Designing a nanobody against a STAS domain

The site on this target, a STAS domain-containing protein, poses a problem of mixed chemistry. Its helices and loops set greasy side chains among hydroxyls, charges and backbone groups. Covering the greasy ones is favorable, but burying a polar group without a partner has a cost.

Target sequence: MKSDGRTHCEETYAPAISGHIDRGPEGASVYRQATRYDGTARLQASGEFDVDSVECLRRALADAHRDGATRIRLDLASVTFGDSSFLHVLVRAHSAFGTLVLARPLPAHLRRLFDLTGTTKMFHFEA

Starting nanobody: DVQLVESGGGLVQPGGSLRLSCAASESIFRFAIMAWYRQGPGEQRELVAVILDIGRTNYADSVKGRFTISRDNAKNMVYLLMSNLRPEDTAVYYCNRLLRGPWGQGTQVTVSS

Structure prediction before any mutation:
Amino acid sequence: MKSDGRTHCEETYAPAISGHIDRGPEGASVYRQATRYDGTARLQASGEFDVDSVECLRRALADAHRDGATRIRLDLASVTFGDSSFLHVLVRAHSAFGTLVLARPLPAHLRRLFDLTGTTKMFHFEA
Amino acid sequence: DVQLVESGGGLVQPGGSLRLSCAASESIFRFAIMAWYRQGPGEQRELVAVILDIGRTNYADSVKGRFTISRDNAKNMVYLLMSNLRPEDTAVYYCNRLLRGPWGQGTQVTVSS
């Protein structure tokens, strides 16, 4: 956690930070931009997501929802691997929030994962 | 470093049935999407059936209605029950995590009239 105590007035040295990064082991990460005025949270996942690393994705999705996002746009273009734990987190986020939208285009291997598991029709995709 | 051992293959006549088994290490099996693949002579390996750790399944169109994938999470086992077998089902069958190597030796299924 930050050591500097950012409860002070923001205007005195307002940071140029535009988002937050949740990091997992083995280079897994999720970058989350500040929720836009229209209520959209934009998340970008990168790396490999399995049982050891998927927590950073679950946390990023949960945090976006907790912070009041009415639409969560998740970009998976930089995801290089996902197993059943990765898929489970996405399915649960879809079911629990109903606001998850997957950005297009998906990497071919993830499109194949969703097709092979029969889960493609479950998700909402960006037009 | 994934240990996967396929078994249960053999020679069977058209219309017959066969049950394949796959033993996998606990560390891979716990949350993995497990799958059966097959590779016929001179062909590329193709996905046959998929099972998620929660039991949801999906099948290639060529085997839908004839093959059933199942898993026993307590024993780290995956099974493929093959029914109404056809000569076109002749292949080496492989078990693995979906979309990841390395591969085991597989188990040969031969369907001949």

All structures and binding effects here are computed, not measured. Residues are numbered sequentially along each chain, without an antibody numbering scheme. Every edit is to the binder, and each mutant is compared with the template, the best design so far.

1. Q: With Ile33 to Leu and Leu98 to Ser, is binding predicted to be more or less avid than the template's? A: Less avid. Ile33 in CDR1 lies against target Asp83, Ser84 and Thr117, and Leu98 in CDR3 against target Leu113. The mutant cannot be placed reliably, so its contacts are unknown. Altered branching or lost hydrophobic surface could be responsible.

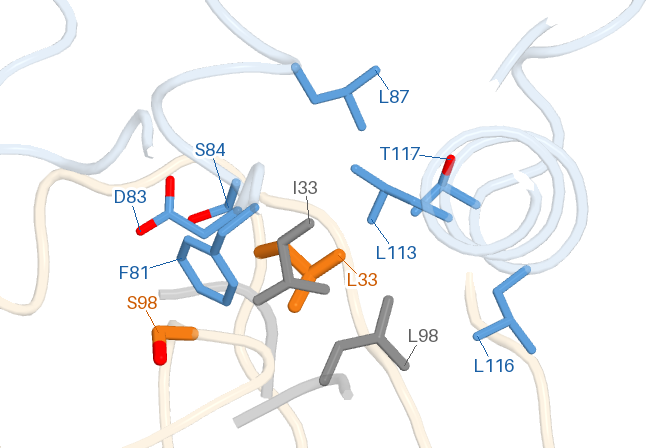
Ile33 to Leu and Leu98 to Ser near target Ser84, Leu113 and Thr117, with old side chains gray, new ones orange and target residues blue. Dashes in these pictures mark polar contacts in a single prediction; the discussion ignores those that don't recur across predictions.

2. Q: True or false: with Asp53 to Glu and Asn58 to Thr, the modelled binder no longer binds as well. A: True. In the template's CDR2, Asp53 grazes target Ser84, while Asn58 hydrogen-bonds to the backbone of target Leu116 and rests on Leu116 and Thr117. Shorter threonine may not reach that backbone, though no dependable pose emerges to show it.

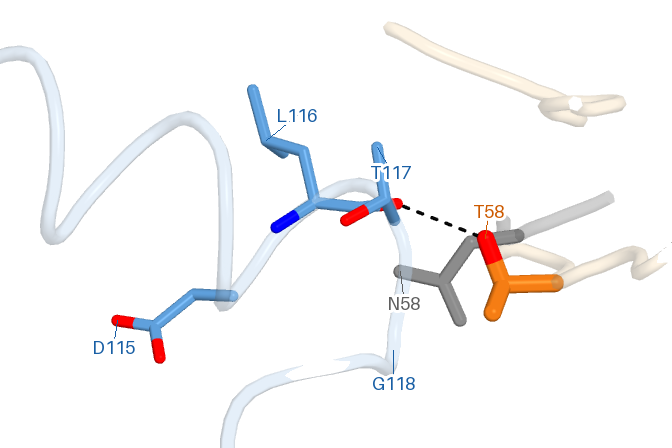
Asn58 to Thr beside target Leu116 and Thr117.

3. Q: Do Phe31 to Thr and Ile33 to Tyr raise predicted binding? A: They lower it. Phe31 in CDR1 covers target Val51 and hydrogen-bonds to target Ser84 through its backbone, which threonine could also do. The mutant's placement is uncertain, but tyrosine may be too bulky for Ile33's spot.

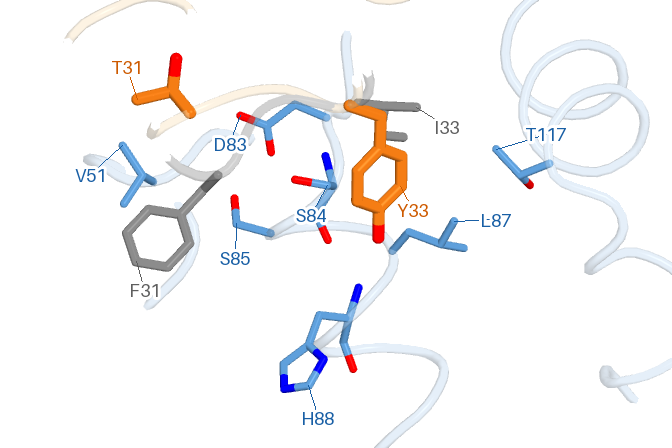
Phe31 to Thr and Ile33 to Tyr, laid onto the template's pose near target Val51, Ser84 and Thr117.

4. Q: Do Val50 to Glu and Arg100 to Ile raise, lower or preserve predicted binding? A: They lower it. Val50 in CDR2 skims target Leu116 and Thr117, while Arg100 in CDR3 forms a salt bridge with target Glu48 and leans on Phe81. No clear pose results. Isoleucine cannot keep the bridge, but a carboxylate beside a leucine could equally be the trouble.

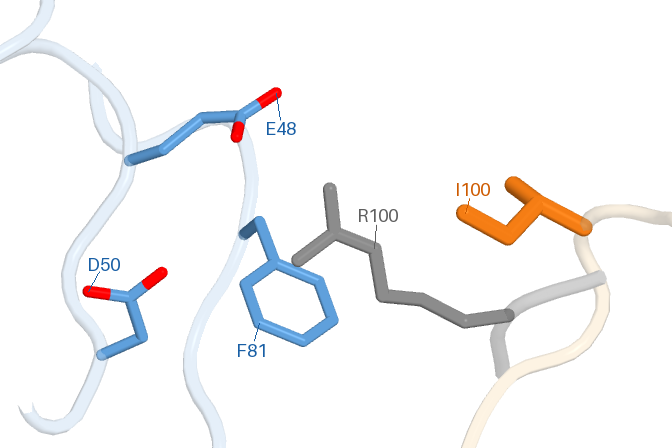
Arg100 to Ile, laid onto the template's pose near target Glu48 and Phe81.

5. Q: What is the predicted consequence of Phe31 to Tyr with Ile33 to Phe? A: Decline. The template's contacts with target Val51, Asp83, Ser84 and Thr117 give way to an unsettled arrangement. Position 31 gains only a hydroxyl, so the ring at 33 is the likelier suspect.

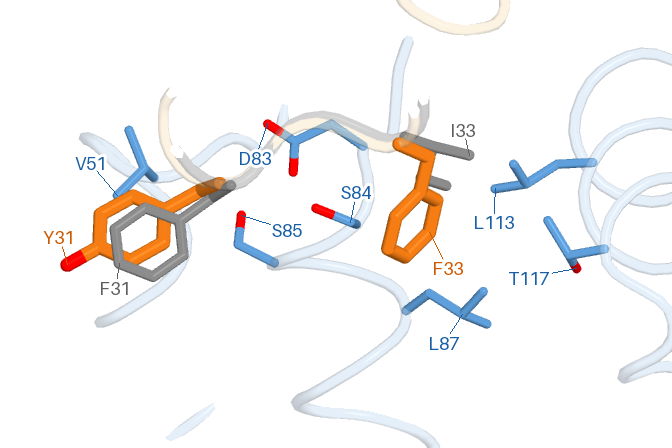
Phe31 to Tyr and Ile33 to Phe, laid onto the template's pose near target Val51, Asp83 and Ser84.

6. Q: Suppose Leu52 to His and Arg100 to Ser are introduced. What happens to predicted binding? A: It probably weakens. Leu52 in CDR2 sits on target Thr117, whose methyl group may suit leucine better than a polar ring. Serine also lacks Arg100's charge for target Glu48, and without a trustworthy pose the effects stay entangled.

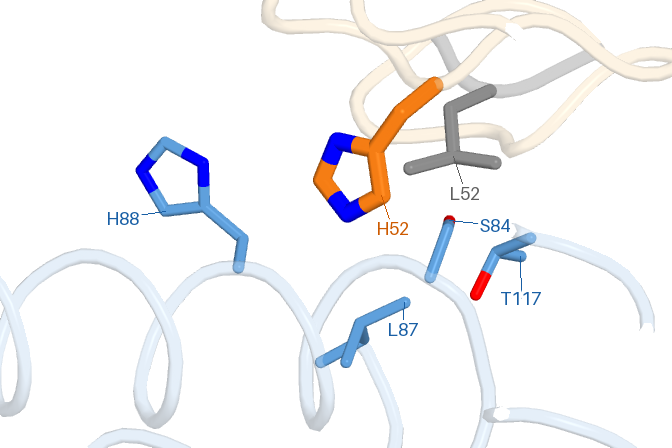
Leu52 to His beside target Leu87 and Thr117.

7. Q: With Leu52 to Ser and Asn58 to Pro, is predicted binding more or less avid? A: Less avid. Serine offers target Thr117 little greasy surface, and proline has no donor for the backbone of target Leu116. Either could explain why the mutant finds no firm position.

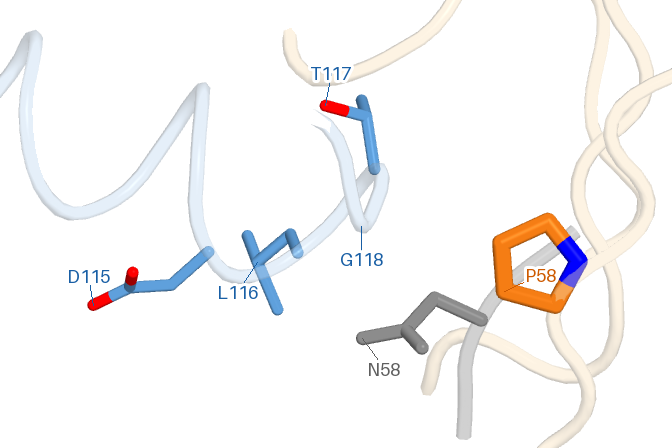
Asn58 to Pro beside target Leu116 and Thr117.

8. Q: True or false: Ile33 to Pro with Asp53 to Asn leaves predicted binding weaker. A: True. Both original residues meet target Ser84, and the mutant's contacts are unresolved. Asparagine keeps aspartate's shape without its charge, while proline may both distort the backbone and give up Ile33's packing.

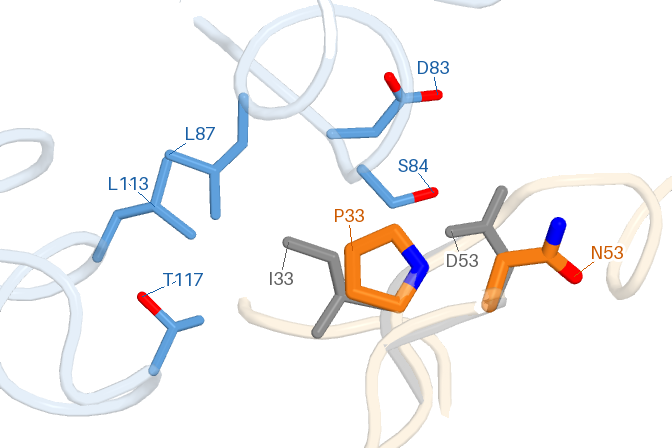
Ile33 to Pro and Asp53 to Asn, laid onto the template's pose near target Asp83, Ser84 and Thr117.

9. Q: Do Asp53 to Tyr and Leu99 to Phe raise modelled binding? A: No, they lower it. Asp53 brushes target Ser84, and Leu99 in CDR3 presses on target Leu113. Either new ring might crowd its neighbor, though the pose is too doubtful to tell.

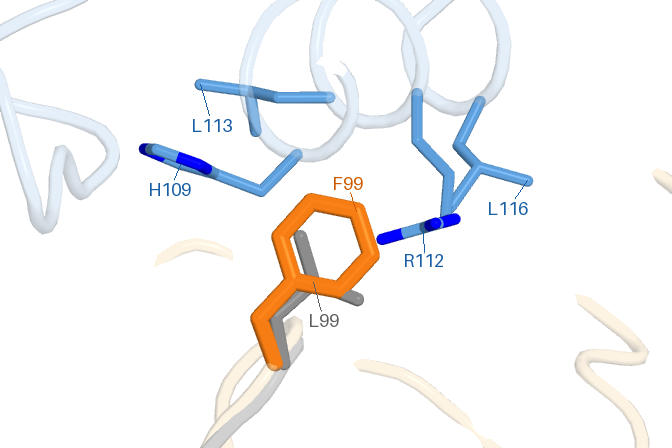
Leu99 to Phe, laid onto the template's pose near target Arg112, Leu113 and Leu116.

10. Q: Do Leu52 to Phe and Asp53 to Ala raise, lower or preserve computed binding? A: They lower it, leaving no convincing pose. Phenylalanine keeps the position over target Thr117 hydrophobic, so shape may matter too. Alternatively, alanine may cost a useful polar group beside target Ser84.

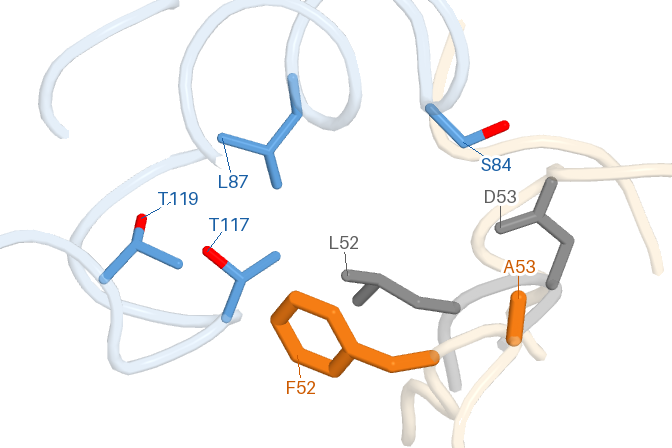
Leu52 to Phe and Asp53 to Ala near target Ser84, Leu87 and Thr117.

11. Q: Which word describes the predicted effect of Asn58 to Ala with Leu99 to Val? A: Decline. Alanine lacks an amide for the backbone of target Leu116, and valine has less reach toward target Leu113. The mutant's position is unclear, but losing Asn58 again accompanies a setback.

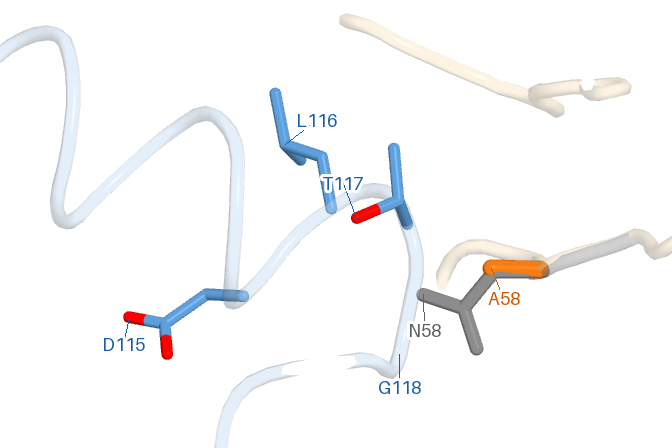
Asn58 to Ala, laid onto the template's pose near target Leu116 and Thr117.

12. Q: Suppose we make Asp53 to Met and Asn58 to Val. What is expected of binding? A: It probably weakens. Greasy side chains replace polar ones facing target Ser84 and the Leu116 backbone, and no reliable complex forms in the model. Hydrophobic surface may be a poor substitute where the target offers hydrogen bonds.

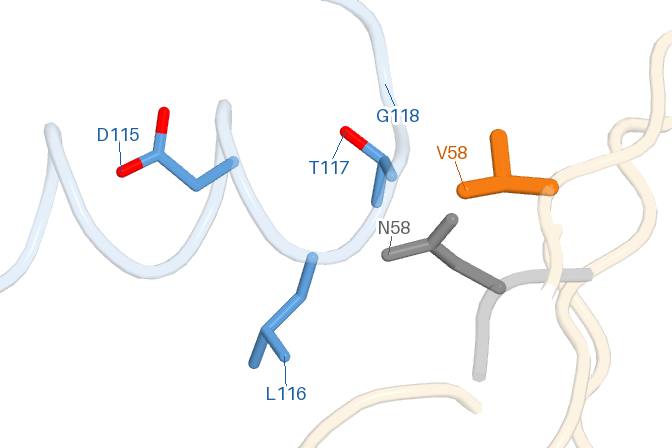
Asn58 to Val beside target Leu116 and Thr117.

13. Q: With Ile33 to Tyr and Leu52 to Tyr, is modelled binding more or less avid? A: Less avid. Both aliphatic residues share target Thr117, where two phenol rings may not fit, although the mutant's geometry is uncertain. With no mutant yet adopted, the starting design remains the template.

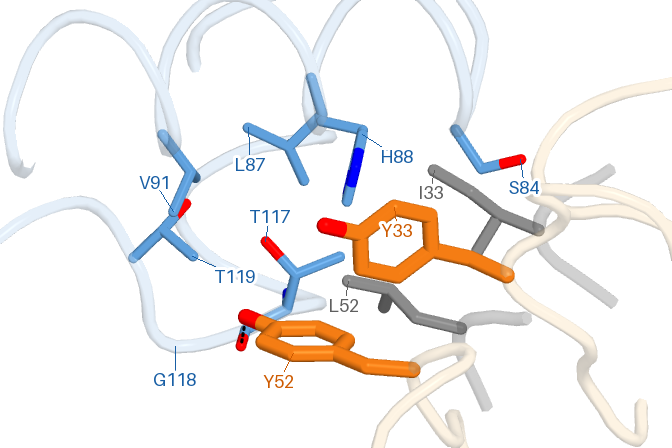
Ile33 to Tyr and Leu52 to Tyr near target Ser84, Leu87 and Thr117.

14. Q: True or false: with Phe31 to Asn and Arg56 to Met, predicted binding falls below the template's. A: False; it is predicted to improve. Asn31 only grazes target Ser84, giving up Phe31's hydrogen bonds and its contact with target Val51. In CDR2, Arg56's hydrogen bonds to the backbone of target Thr117 and Gly118 are traded for Met56 packing on target Met122. Two flexible, nonpolar methionines plausibly suit each other, but neither edit is tested alone. Both enter the template.

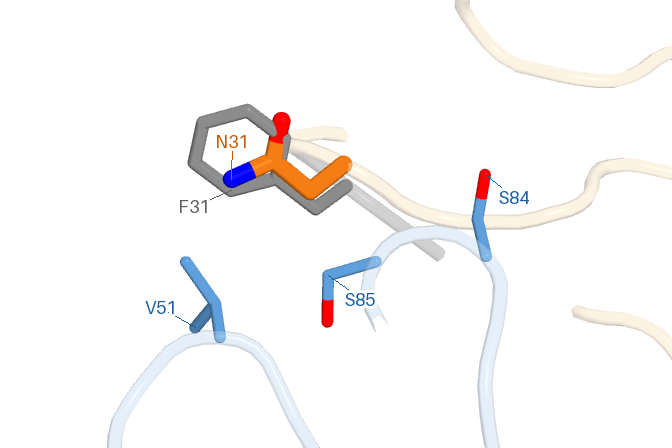
Phe31 to Asn near target Val51, Ser84 and Ser85.

15. Q: Do Leu52 to Thr and Arg100 to Ala raise predicted binding? A: No, they lower it sharply. In this template Leu52 touches target Thr117 only lightly, and Arg100 rests on target Phe81 without its earlier salt bridge. The mutant has no credible pose, and these modest contacts do not explain so large a fall.

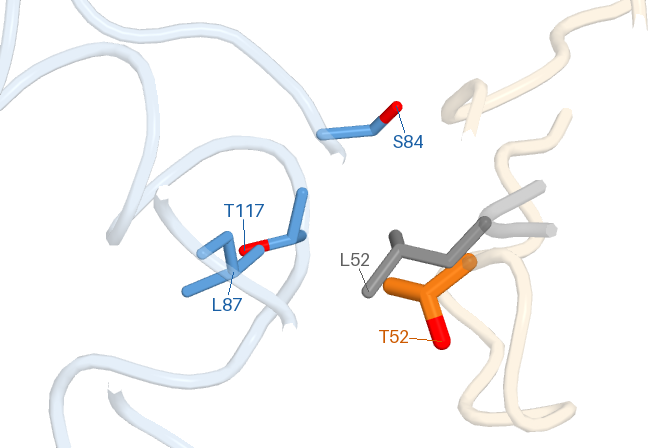
Leu52 to Thr near target Ser84, Leu87 and Thr117.

16. Q: Do Ile54 to Phe and Arg100 to Ala raise, lower or preserve predicted binding? A: They raise it. Ile54 in CDR2 hardly reaches target His88, whereas Phe54 packs against it, plausibly helped by its broad ring. Ala100 makes no lasting contact, so Arg100 appears dispensable here. Since the previous mutant shares that alanine, Leu52 to Thr becomes the likely cause of its fall. Phe54 and Ala100 are carried forward.

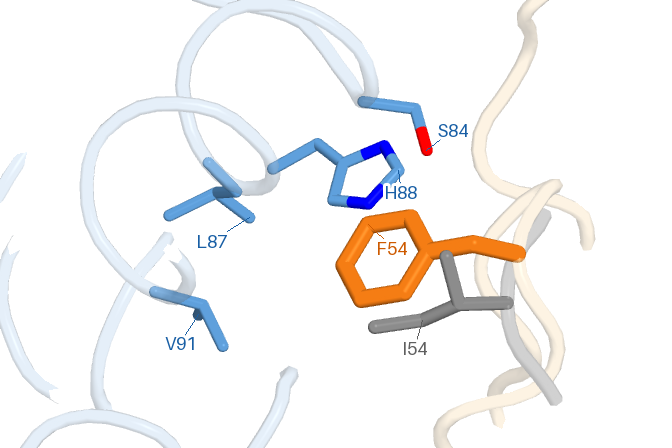
Ile54 to Phe near target Leu87, His88 and Val91.

17. Q: What is the computed consequence of Asn31 to Gly with Leu99 to Gly? A: Improvement. Asn31, by now lying on target Val51, gives way to a glycine that makes a backbone-to-backbone hydrogen bond with target Ser84. The binder's neighboring Arg30 takes over Val51 and gains a salt bridge with target Asp52. Gly99 gives up Leu99's packing on target Arg112 and Leu116. Glycine's flexibility may let CDR1 settle more favorably, though the edits are not separated. Both join the template.

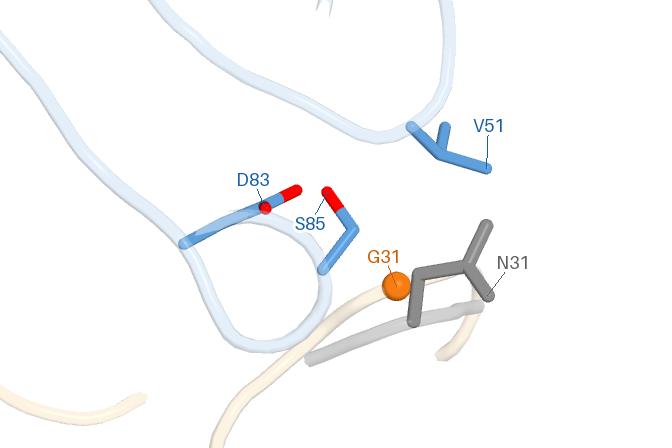
Asn31 to Gly near target Val51, Asp83 and Ser85.

18. Q: Suppose Gly31 to Asn and Leu98 to Pro are introduced. What happens to predicted binding? A: It probably weakens a great deal. Pro98 rests on target Leu116, as Leu98 does in this template. Asn31 still hydrogen-bonds to target Ser84, but no longer backbone to backbone. Arg30 loses target Val51 and Asp52, and Ile33 loses target Asp83, which suggests that CDR1 is disturbed.

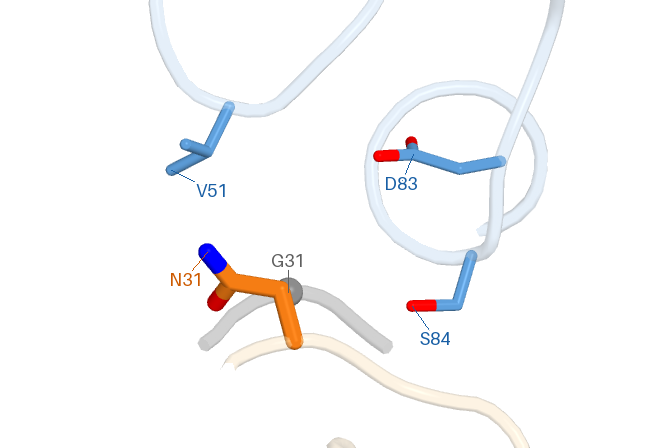
Gly31 to Asn near target Val51, Asp83 and Ser84.

19. Q: With Leu98 to Pro and Gly99 to Met, is predicted binding more or less avid? A: About equally avid, so the template stays. Pro98 keeps the contact with target Leu116, Met99 just brushes target Arg112, and Ile33 adds a contact with target Leu113. Proline seems tolerable here, which points to Asn31 as the previous mutant's problem, unless methionine is compensating.

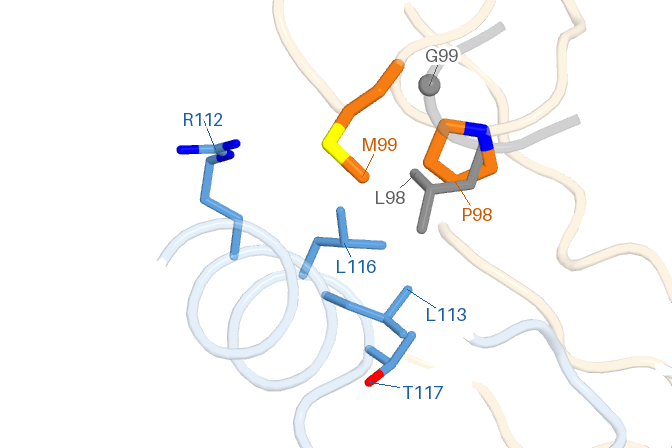
Leu98 to Pro and Gly99 to Met near target Arg112, Leu113 and Leu116.

The best design overall is mutant 17, which carries Phe31 to Gly, Ile54 to Phe, Arg56 to Met, Leu99 to Gly and Arg100 to Ala. It is predicted to bind far better than the start, with a confidently modelled interface.

Final nanobody: DVQLVESGGGLVQPGGSLRLSCAASESIFRGAIMAWYRQGPGEQRELVAVILDFGMTNYADSVKGRFTISRDNAKNMVYLLMSNLRPEDTAVYYCNRLGAGPWGQGTQVTVSS

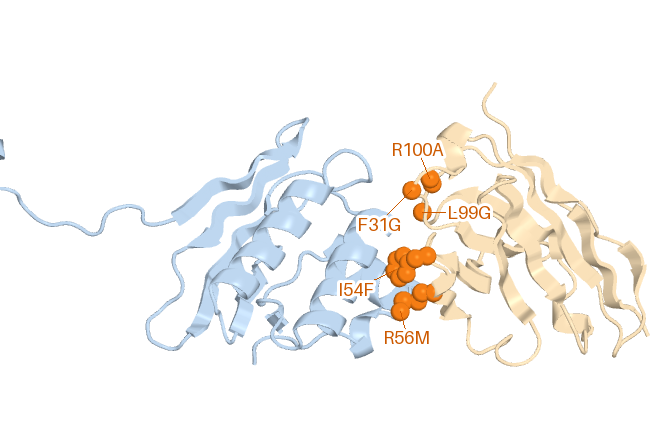
The whole final complex, with the target pale blue, the binder pale orange and side chains that differ from the start as orange spheres.

What does this target want from a binder? The predictions favor nonpolar cover for its helices: Ile33 and Leu52 on target Thr117, Leu52 and aromatic Phe54 on Leu87, Phe54 also on His88, Met56 on Met122, and Leu98 with framework Leu47 on Leu116. Around that cover they favor well-placed polar partners: Asp53 and the Gly31 backbone for target Ser84, Asn58 for the Leu116 backbone, and Arg30 for Asp52. Positions 99 and 100 can stay small.

They disfavor rings or proline at binder position 33, polar or aromatic replacements at 52, replacing Asp53 or Asn58, and restoring asparagine at 31 once Arg30 is engaged. Because every edit is tested in a pair, these preferences remain inferences.